The target is DprA-like DNA processing chain A, from Actinomycetes.

Target sequence: MADRPYRVLVTGSRDWDDERLVRRELARVWNDVRNPIIIVHGACPRGADRHAAQWVRDWPATGLGGVTEEAHPANWSLNGKRAGFIRNAQMVNLGADVCLAFIKNGSRGASHTAALAEQAGIPVRRWTA

Starting minibinder: MLDRLLREVEGLPPREAFLAAYNYLIEGGIIEGSHARAARIVRRARRLANGEPDDPEDRRDDQ

Predicted starting complex, target first:
């Protein structure tokens, strides 16, 4: 059976500051998985999404290949205040092989996405600040 | 410390070599350019293991 890309769902607080941790854990997943990986995130311009997006954008400097990005921006104009929630549920429904959750101050959005991932049977690794 | 890293990296398979070099940099607080620097560390270790001269391009970050 041909190998398929490994899907890494990143969720986290908009105010997650510890970029080193996000980068370390993404590199760890990359090293553990022998397949190409896709980093799936919500395209937030701050926090864990930003750190993950930047990690992927920096990856070509390695010359190694095998890392791509799947960004899911929320549609605020269509969905209003619920847009982030709708986008997060859509990401979980697409499926992932692992979810990395970086939750600061009990962020409700990140916590809810992690809970949805667990309910869908996706393994979740959590960090809290 | 870098000399020990170069010897450790030389003995590792490619993915582990990159990870060791990358973690060394980010643990030391080097985030910007860390992917490229880790790749240069691995290339430098491979050349040294093969008895090849060090490439000045790969040393530019030692300062």
């Amino acid at each position: 059976m041909a190998d398929r890309p490994y899907r890494v769902l990143v969720t986290g607080s908009r105010d997650w500051d510890d970029e080193r941790l996000v980068r370390r854990e993404l590199a760890r997943v990359w090293n553990d998985v022998r397949n190409p990986i896709i980093i799936v995130h919500g395209a937030c311009p701050r926090g864990a999404d930003r750190h993950a997006a930047q990690w992927v954008r920096d990856w070509p400097a390695t010359g190694l290949g095998g890392v791509t990005e799947e960004a899911h921006p929320a549609n605020w104009s269509l969905n209003g205040k619920r847009a982030g929630f709708i986008r997060n549920a859509q990401m979980v429904n697409l499926g992932a092989d692992v979810c990395l959750a970086f939750i600061k101050n009990g962020s409700r959005g990140a916590s809810h996405t992690a809970a949805l991932a667990e309910q869908a049977g996706i393994p979740v690794r959590r960090w809290t600040a | 410390m870098l000399d020990r890293l170069l010897r450790e990296v030389e003995g590792l398979p490619p993915r582990e070599a990159f990870l060791a070099a990358y973690n060394y940099l980010i643990e030391g607080g080097i985030i910007e350019g860390s992917h490229a620097r880790a790749a240069r560390i691995v290339r430098r270790a491979r050349r040294l293991a093969n008895g090849e001269p060090d490439d000045p391009e790969d040393r530019r970050d030692d300062q």

All structures and binding effects here come from computed models of the complex, not from measurements.

## Step 1: position 16

Problem: The starting design has no reliable placement on the target, so its contacts are unknown. What does changing the binder's E to K at position 16, in helix 2, do?

Solution: Predicted binding stays about the same. Reversing the charge leaves the placement uncertain, and the starting design remains the current lead.

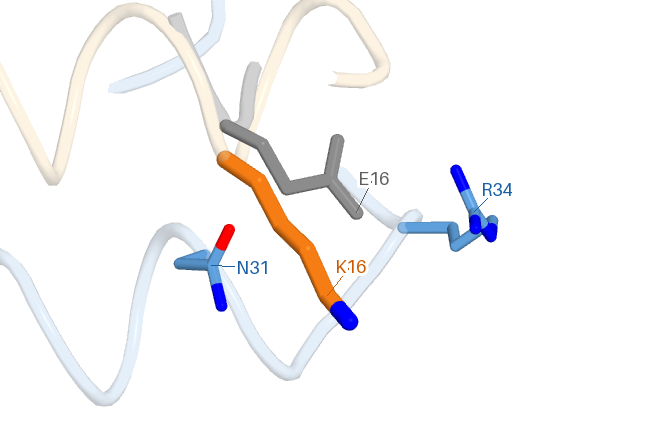
E to K at position 16 near target N31 and R34, with the old side chain gray, the new one orange and target residues blue. Each close-up shows one of several predicted models, with close polar atoms joined by dashes; the description keeps to bonds found in a majority of the models.

## Step 2: position 16

Problem: With binder E16 still lacking known partners, what about E to R at position 16?

Solution: The design is about as likely to bind, by the model, and E16 stays. Again no dependable complex forms, suggesting that a positive charge here is not enough.

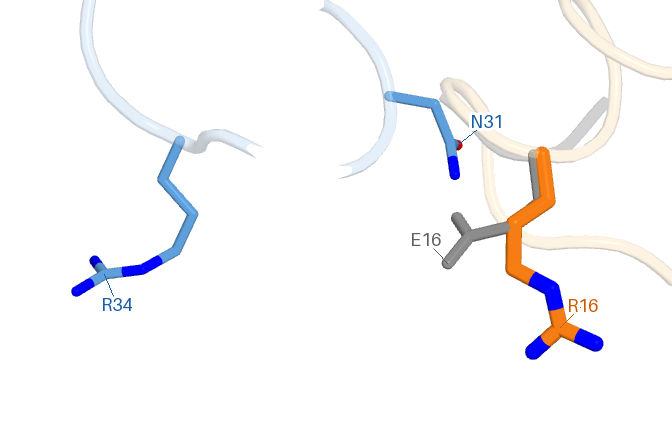
E to R at position 16, near target N31 and R34.

## Step 3: position 19

Problem: Binder L19, in helix 2, has no assignable contacts either. How does L to I at position 19 fare?

Solution: It is predicted to diminish binding and is dropped. Neither version docks reliably, so contacts cannot explain why.

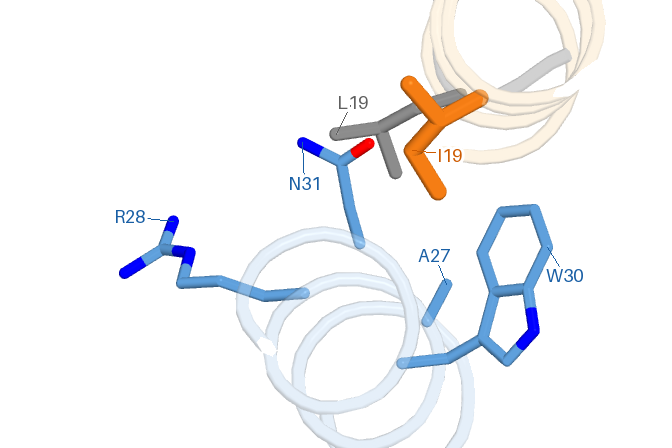
L to I at position 19, with target A27, R28, W30 and N31.

## Step 4: position 15

Problem: The partners of binder R15, in helix 2, are likewise unknown. What follows from R to K at position 15?

Solution: The modelled interaction gets stronger, making this the current lead. The binder now has a defined placement, with K15 hydrogen bonding to target N35 and the backbone of W30, N31 and V33, and resting against W30 and N31. Lysine's compact charged tip may fit among these backbone oxygens better than arginine's broad one.

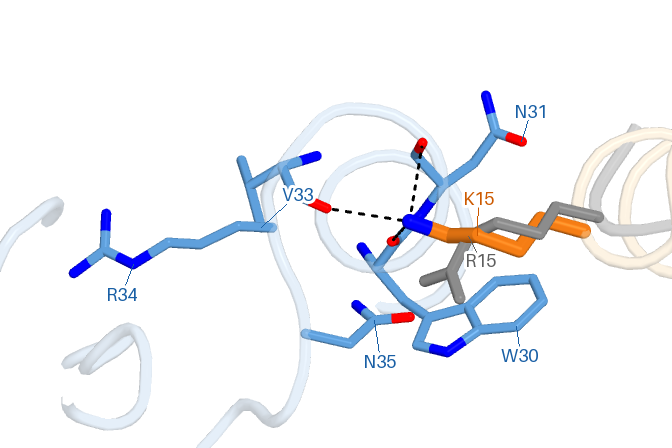
R to K at position 15, with target W30, N31, V33 and N35.

## Step 5: position 27

Problem: Binder E27, in helix 2, forms a salt bridge with target R24. Does E to D at position 27 matter?

Solution: Predicted binding hardly moves, and E27 is retained. The shorter acid keeps the salt bridge, so either length seems to serve, although binder K15 stops leaning on target N31.

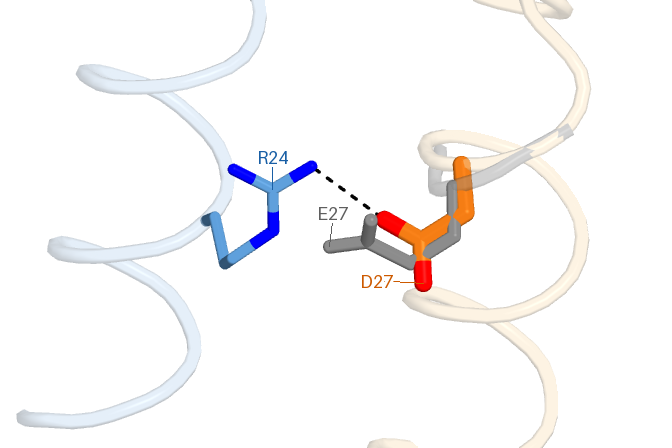
E to D at position 27, beside target R24.

## Step 6: position 35

Problem: Binder H35, in helix 3, lies against target W55, D58, W59 and T62 and hydrogen bonds to W55. What does H to S at position 35 do?

Solution: The variant is far less likely to bind, by the model, and is discarded. Its placement becomes uncertain, probably because serine is too small to cover this tryptophan-rich patch.

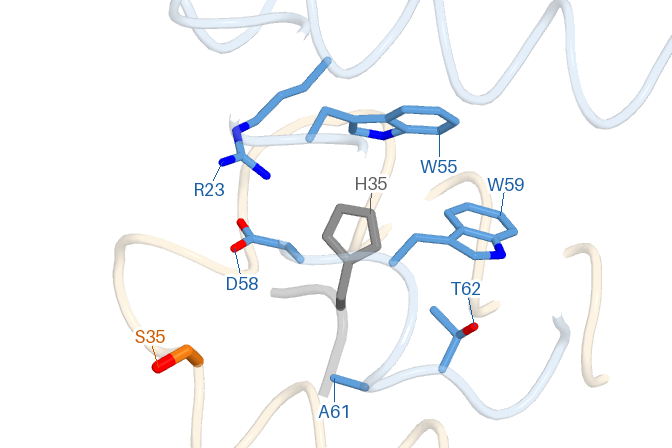
H to S at position 35, laid onto the earlier design's pose, with target W55, D58, W59 and T62.

## Step 7: position 34

Problem: Binder S34, in helix 3, only grazes target R23. What happens with S to F at position 34?

Solution: Binding is predicted to be much weaker, so S34 stays. No reliable complex remains, perhaps because the interface edge has no room for a bulky ring.

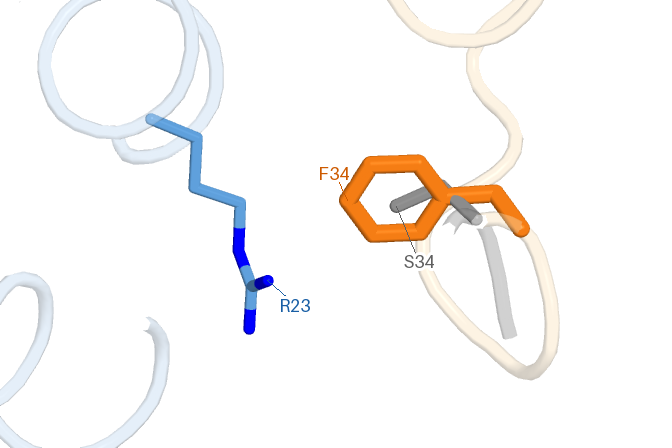
S to F at position 34, near target R23.

## Step 8: position 26

Problem: Binder I26, in helix 2, rests on target R20 and R24. How does I to A at position 26 turn out?

Solution: The modelled interaction gets far weaker, and the current lead stands. Docking becomes uncertain. Arginine stems offer nonpolar surface, which alanine is probably too short to cover.

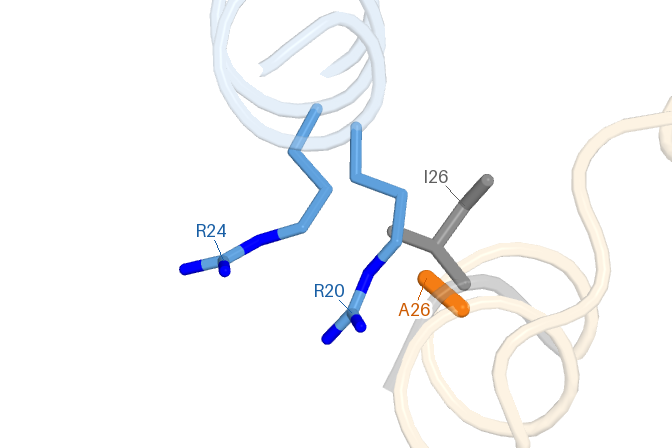
I to A at position 26, with target R20 and R24.

## Step 9: position 22

Problem: Binder Y22, in helix 2, hydrogen bonds to target R23 and contacts both R23 and A27. What comes of Y to R at position 22?

Solution: It is predicted to diminish binding sharply and is set aside. The binder loses its defined position, plausibly because a positive charge replaces the ring beside target R23.

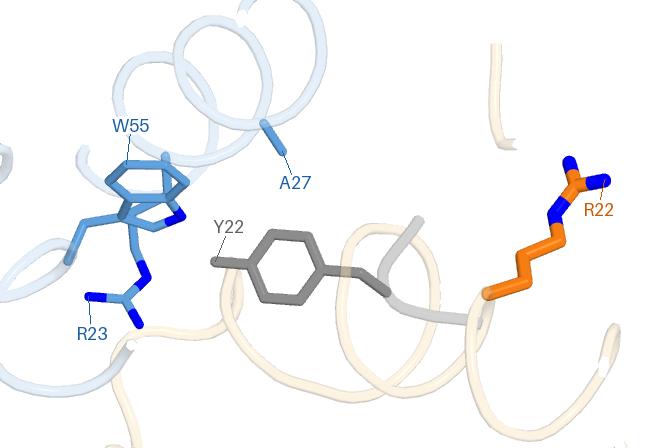
Y to R at position 22, with target R23, A27 and W55.

## Step 10: position 26

Problem: Given that binder I26 touches target R20 and R24, what does I to E at position 26 do?

Solution: The variant is predicted to bind far more weakly, so I26 stays. It has no trustworthy placement. Together with the alanine result, this suggests that nonpolar bulk matters more here than complementary charge.

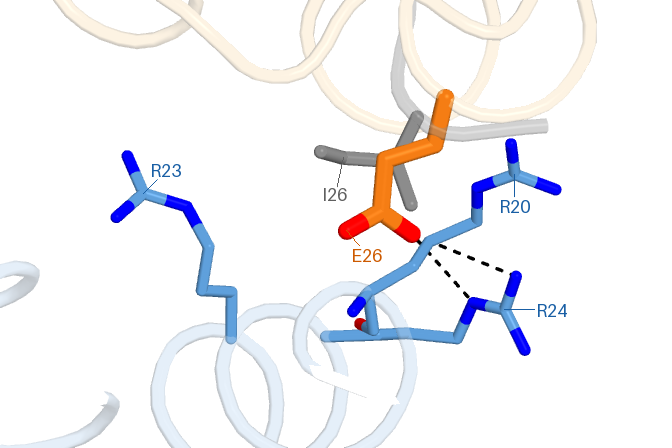
I to E at position 26, with target R20, R23 and R24.

## Step 11: position 22

Problem: Binder Y22 meets target R23 and A27, with a hydrogen bond to the former. What about Y to F at position 22?

Solution: By the model, binding becomes much less likely, and Y22 is kept. Removing just the hydroxyl leaves the complex ill defined, implying that the hydrogen bond is important.

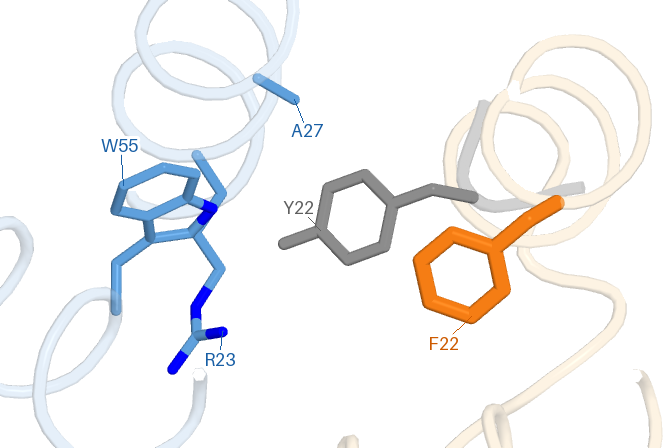
Y to F at position 22, laid onto the earlier design's pose, with target R23, A27 and W55.

## Step 12: position 31

Problem: Binder I31, in a loop, leans on target R23. How does I to R at position 31 fare?

Solution: The modelled interaction weakens greatly, and the substitution is dropped. The binder no longer docks convincingly, possibly because target R23 repels the new charge.

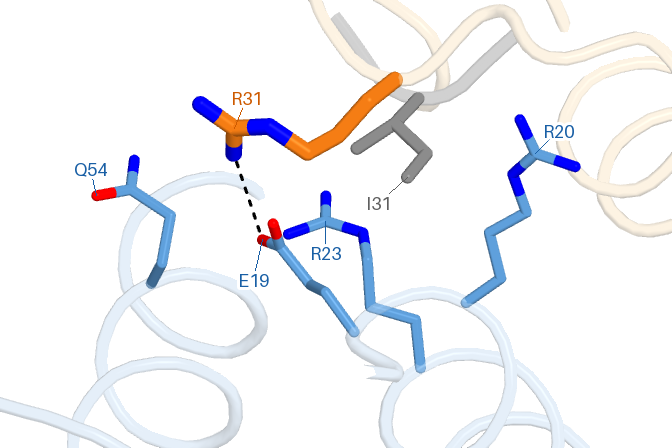
I to R at position 31, with target E19, R20, R23 and Q54.

## Step 13: position 35

Problem: Binder H35 covers target W55, D58, W59 and T62, hydrogen bonding to W55. What follows from H to M at position 35?

Solution: This design is predicted to bind far more tightly and becomes the current lead. M35 touches the same residues without the hydrogen bond. Given the serine result, the patch probably favors being filled, and flexible, nonpolar methionine may mold to the tryptophans better than histidine.

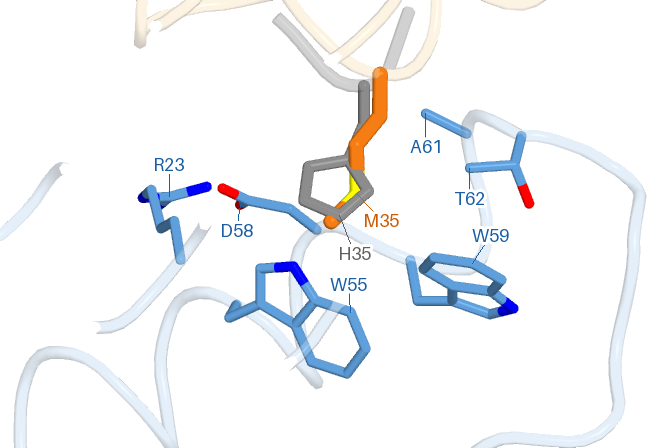
H to M at position 35, with target W55, D58, W59 and T62.

## Step 14: position 31

Problem: Binder I31 now reaches target E19, R20 and R23. What does I to V at position 31 do?

Solution: It is predicted to diminish binding, so I31 remains. Valine keeps target R20 and R23 but loses E19, suggesting that isoleucine's extra carbon gives useful reach.

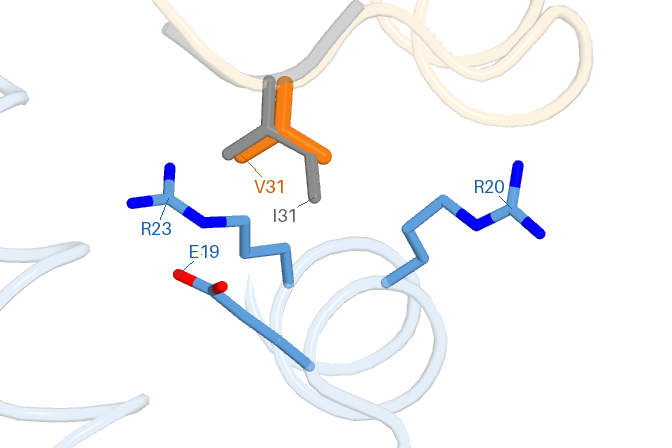
I to V at position 31, with target E19, R20 and R23.

## Step 15: position 18

Problem: Binder F18, in helix 2, sits among target W30, W59, T62 and L64. What happens with F to M at position 18?

Solution: The modelled interaction gets much weaker, and F18 stays. Methionine retains target W30 and L64 but loses W59 and T62. A broad, flat ring seems better able to span this hydrophobic pocket.

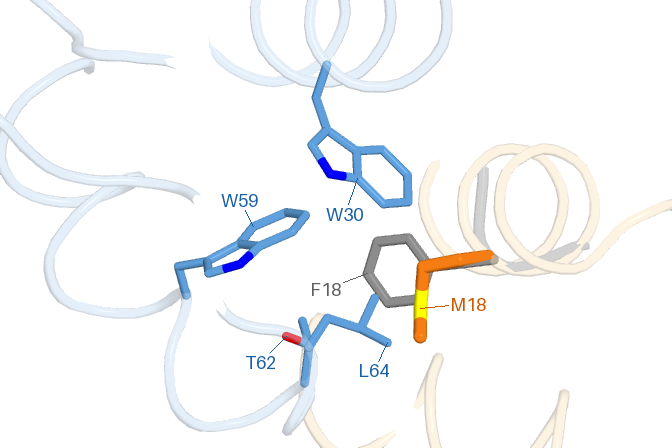
F to M at position 18, with target W30, W59, T62 and L64.

## Step 16: position 36

Problem: Binder A36, in helix 3, just brushes target A61. How does A to F at position 36 turn out?

Solution: The variant is less likely to bind, by the model, and is not kept. The ring also only skims target A61, so the contacts do not explain the decline.

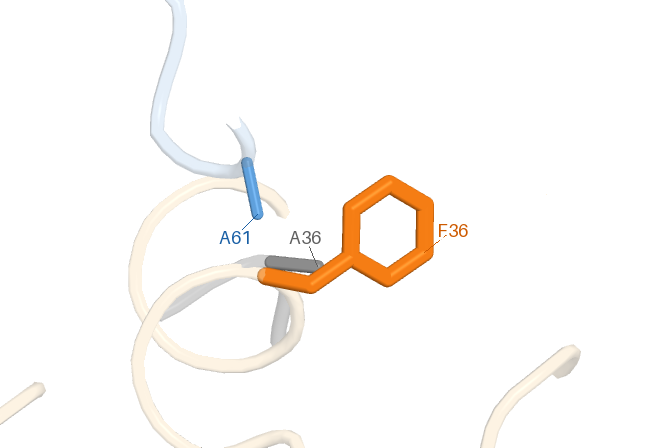
A to F at position 36, near target A61.

## Step 17: position 15

Problem: Binder K15 currently hydrogen bonds to the backbone of target W30 and V33 and lies against W30 and N31. What does the reversal, K to R at position 15, do?

Solution: Binding is predicted to be weaker, so K15 is retained. Arginine keeps those hydrogen bonds but loses contact with target N31, and binder E16 loses its backbone hydrogen bond to N31. Lysine probably lets this end of the helix seat more snugly.

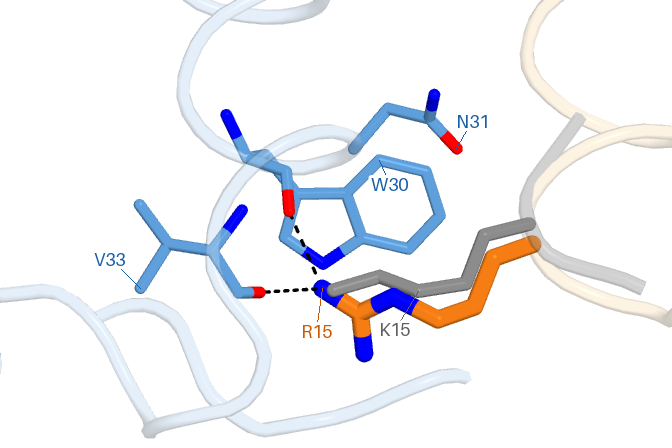
K to R at position 15, with target W30, N31 and V33.

## Step 18: position 23

Problem: Binder N23, in helix 2, makes only glancing contact with target R24. What comes of N to V at position 23?

Solution: It is predicted to boost binding, and the variant becomes the current lead. Valine settles against target R24, whose hydrocarbon stem likely suits a nonpolar neighbor better than an amide.

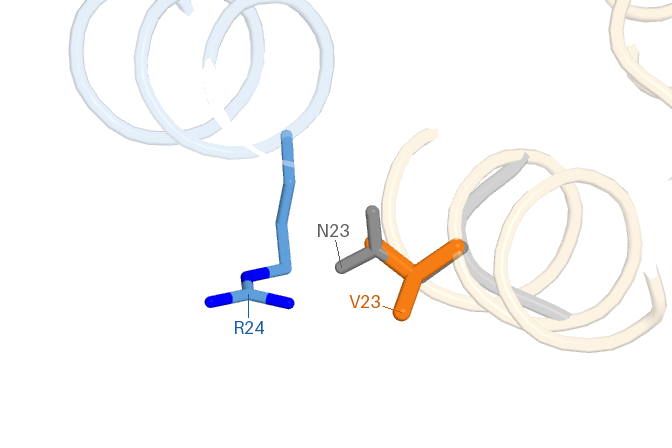
N to V at position 23, beside target R24.

## Step 19: position 34

Problem: Binder S34 now has no consistent partner on the target. Does S to A at position 34 matter?

Solution: The modelled interaction is essentially unchanged, and S34 stays. Alanine makes no lasting contact either. Set beside the phenylalanine result, this suggests that small size is what counts here.

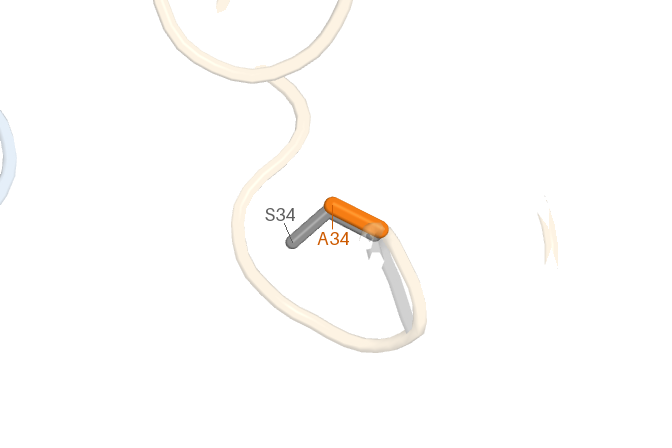
S to A at position 34, with no target residue close enough to draw.

## What the predictions favor

The best design comes from step 18 and carries R to K at position 15, N to V at position 23 and H to M at position 35. It is predicted to bind far more tightly than the start, with a confidently modelled interface.

Final sequence: MLDRLLREVEGLPPKEAFLAAYVYLIEGGIIEGSMARAARIVRRARRLANGEPDDPEDRRDDQ

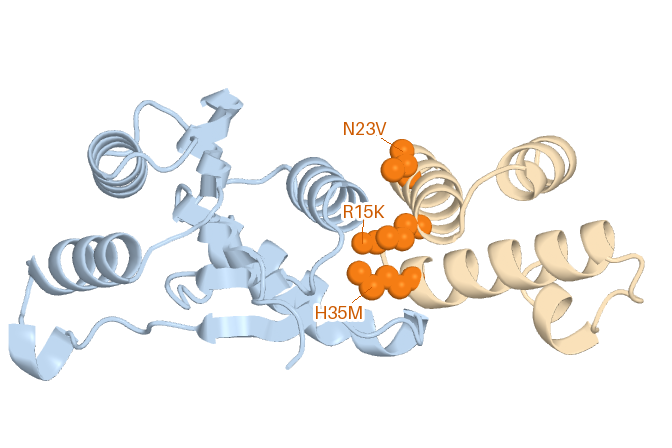
The final complex, with the target pale blue, the binder pale orange and side chains that differ from the start as orange spheres.

The predictions favor a binder that covers the target's tryptophan-rich surface with shapes matched to each site. An aromatic ring at binder position 18 spans target W30, W59, T62 and L64, while methionine at 35 covers target W55, D58, W59 and T62. Nearby, lysine is preferred at binder position 15 for bonding to the target's backbone. Binder L19 adds contacts with target A27, R28 and N31, binder A39 meets target T62, and the backbone of binder E16 bonds to target N31.

Along the target's R20, R23 and R24, the models mostly favor nonpolar side chains: valine at binder position 23 and isoleucine at 26 and 31. Polar partners have specific places, with binder Y22 hydrogen bonding to target R23 and either acid at binder position 27 pairing with target R24.

In the binder, the predictions argue against arginine at 22 or 31, glutamate at 26, isoleucine at 19 and bulky rings at 34 or 36. They also disfavor shrinking the side chains at 26, 31 or 35, removing the ring of F18, or giving up the hydroxyl of Y22.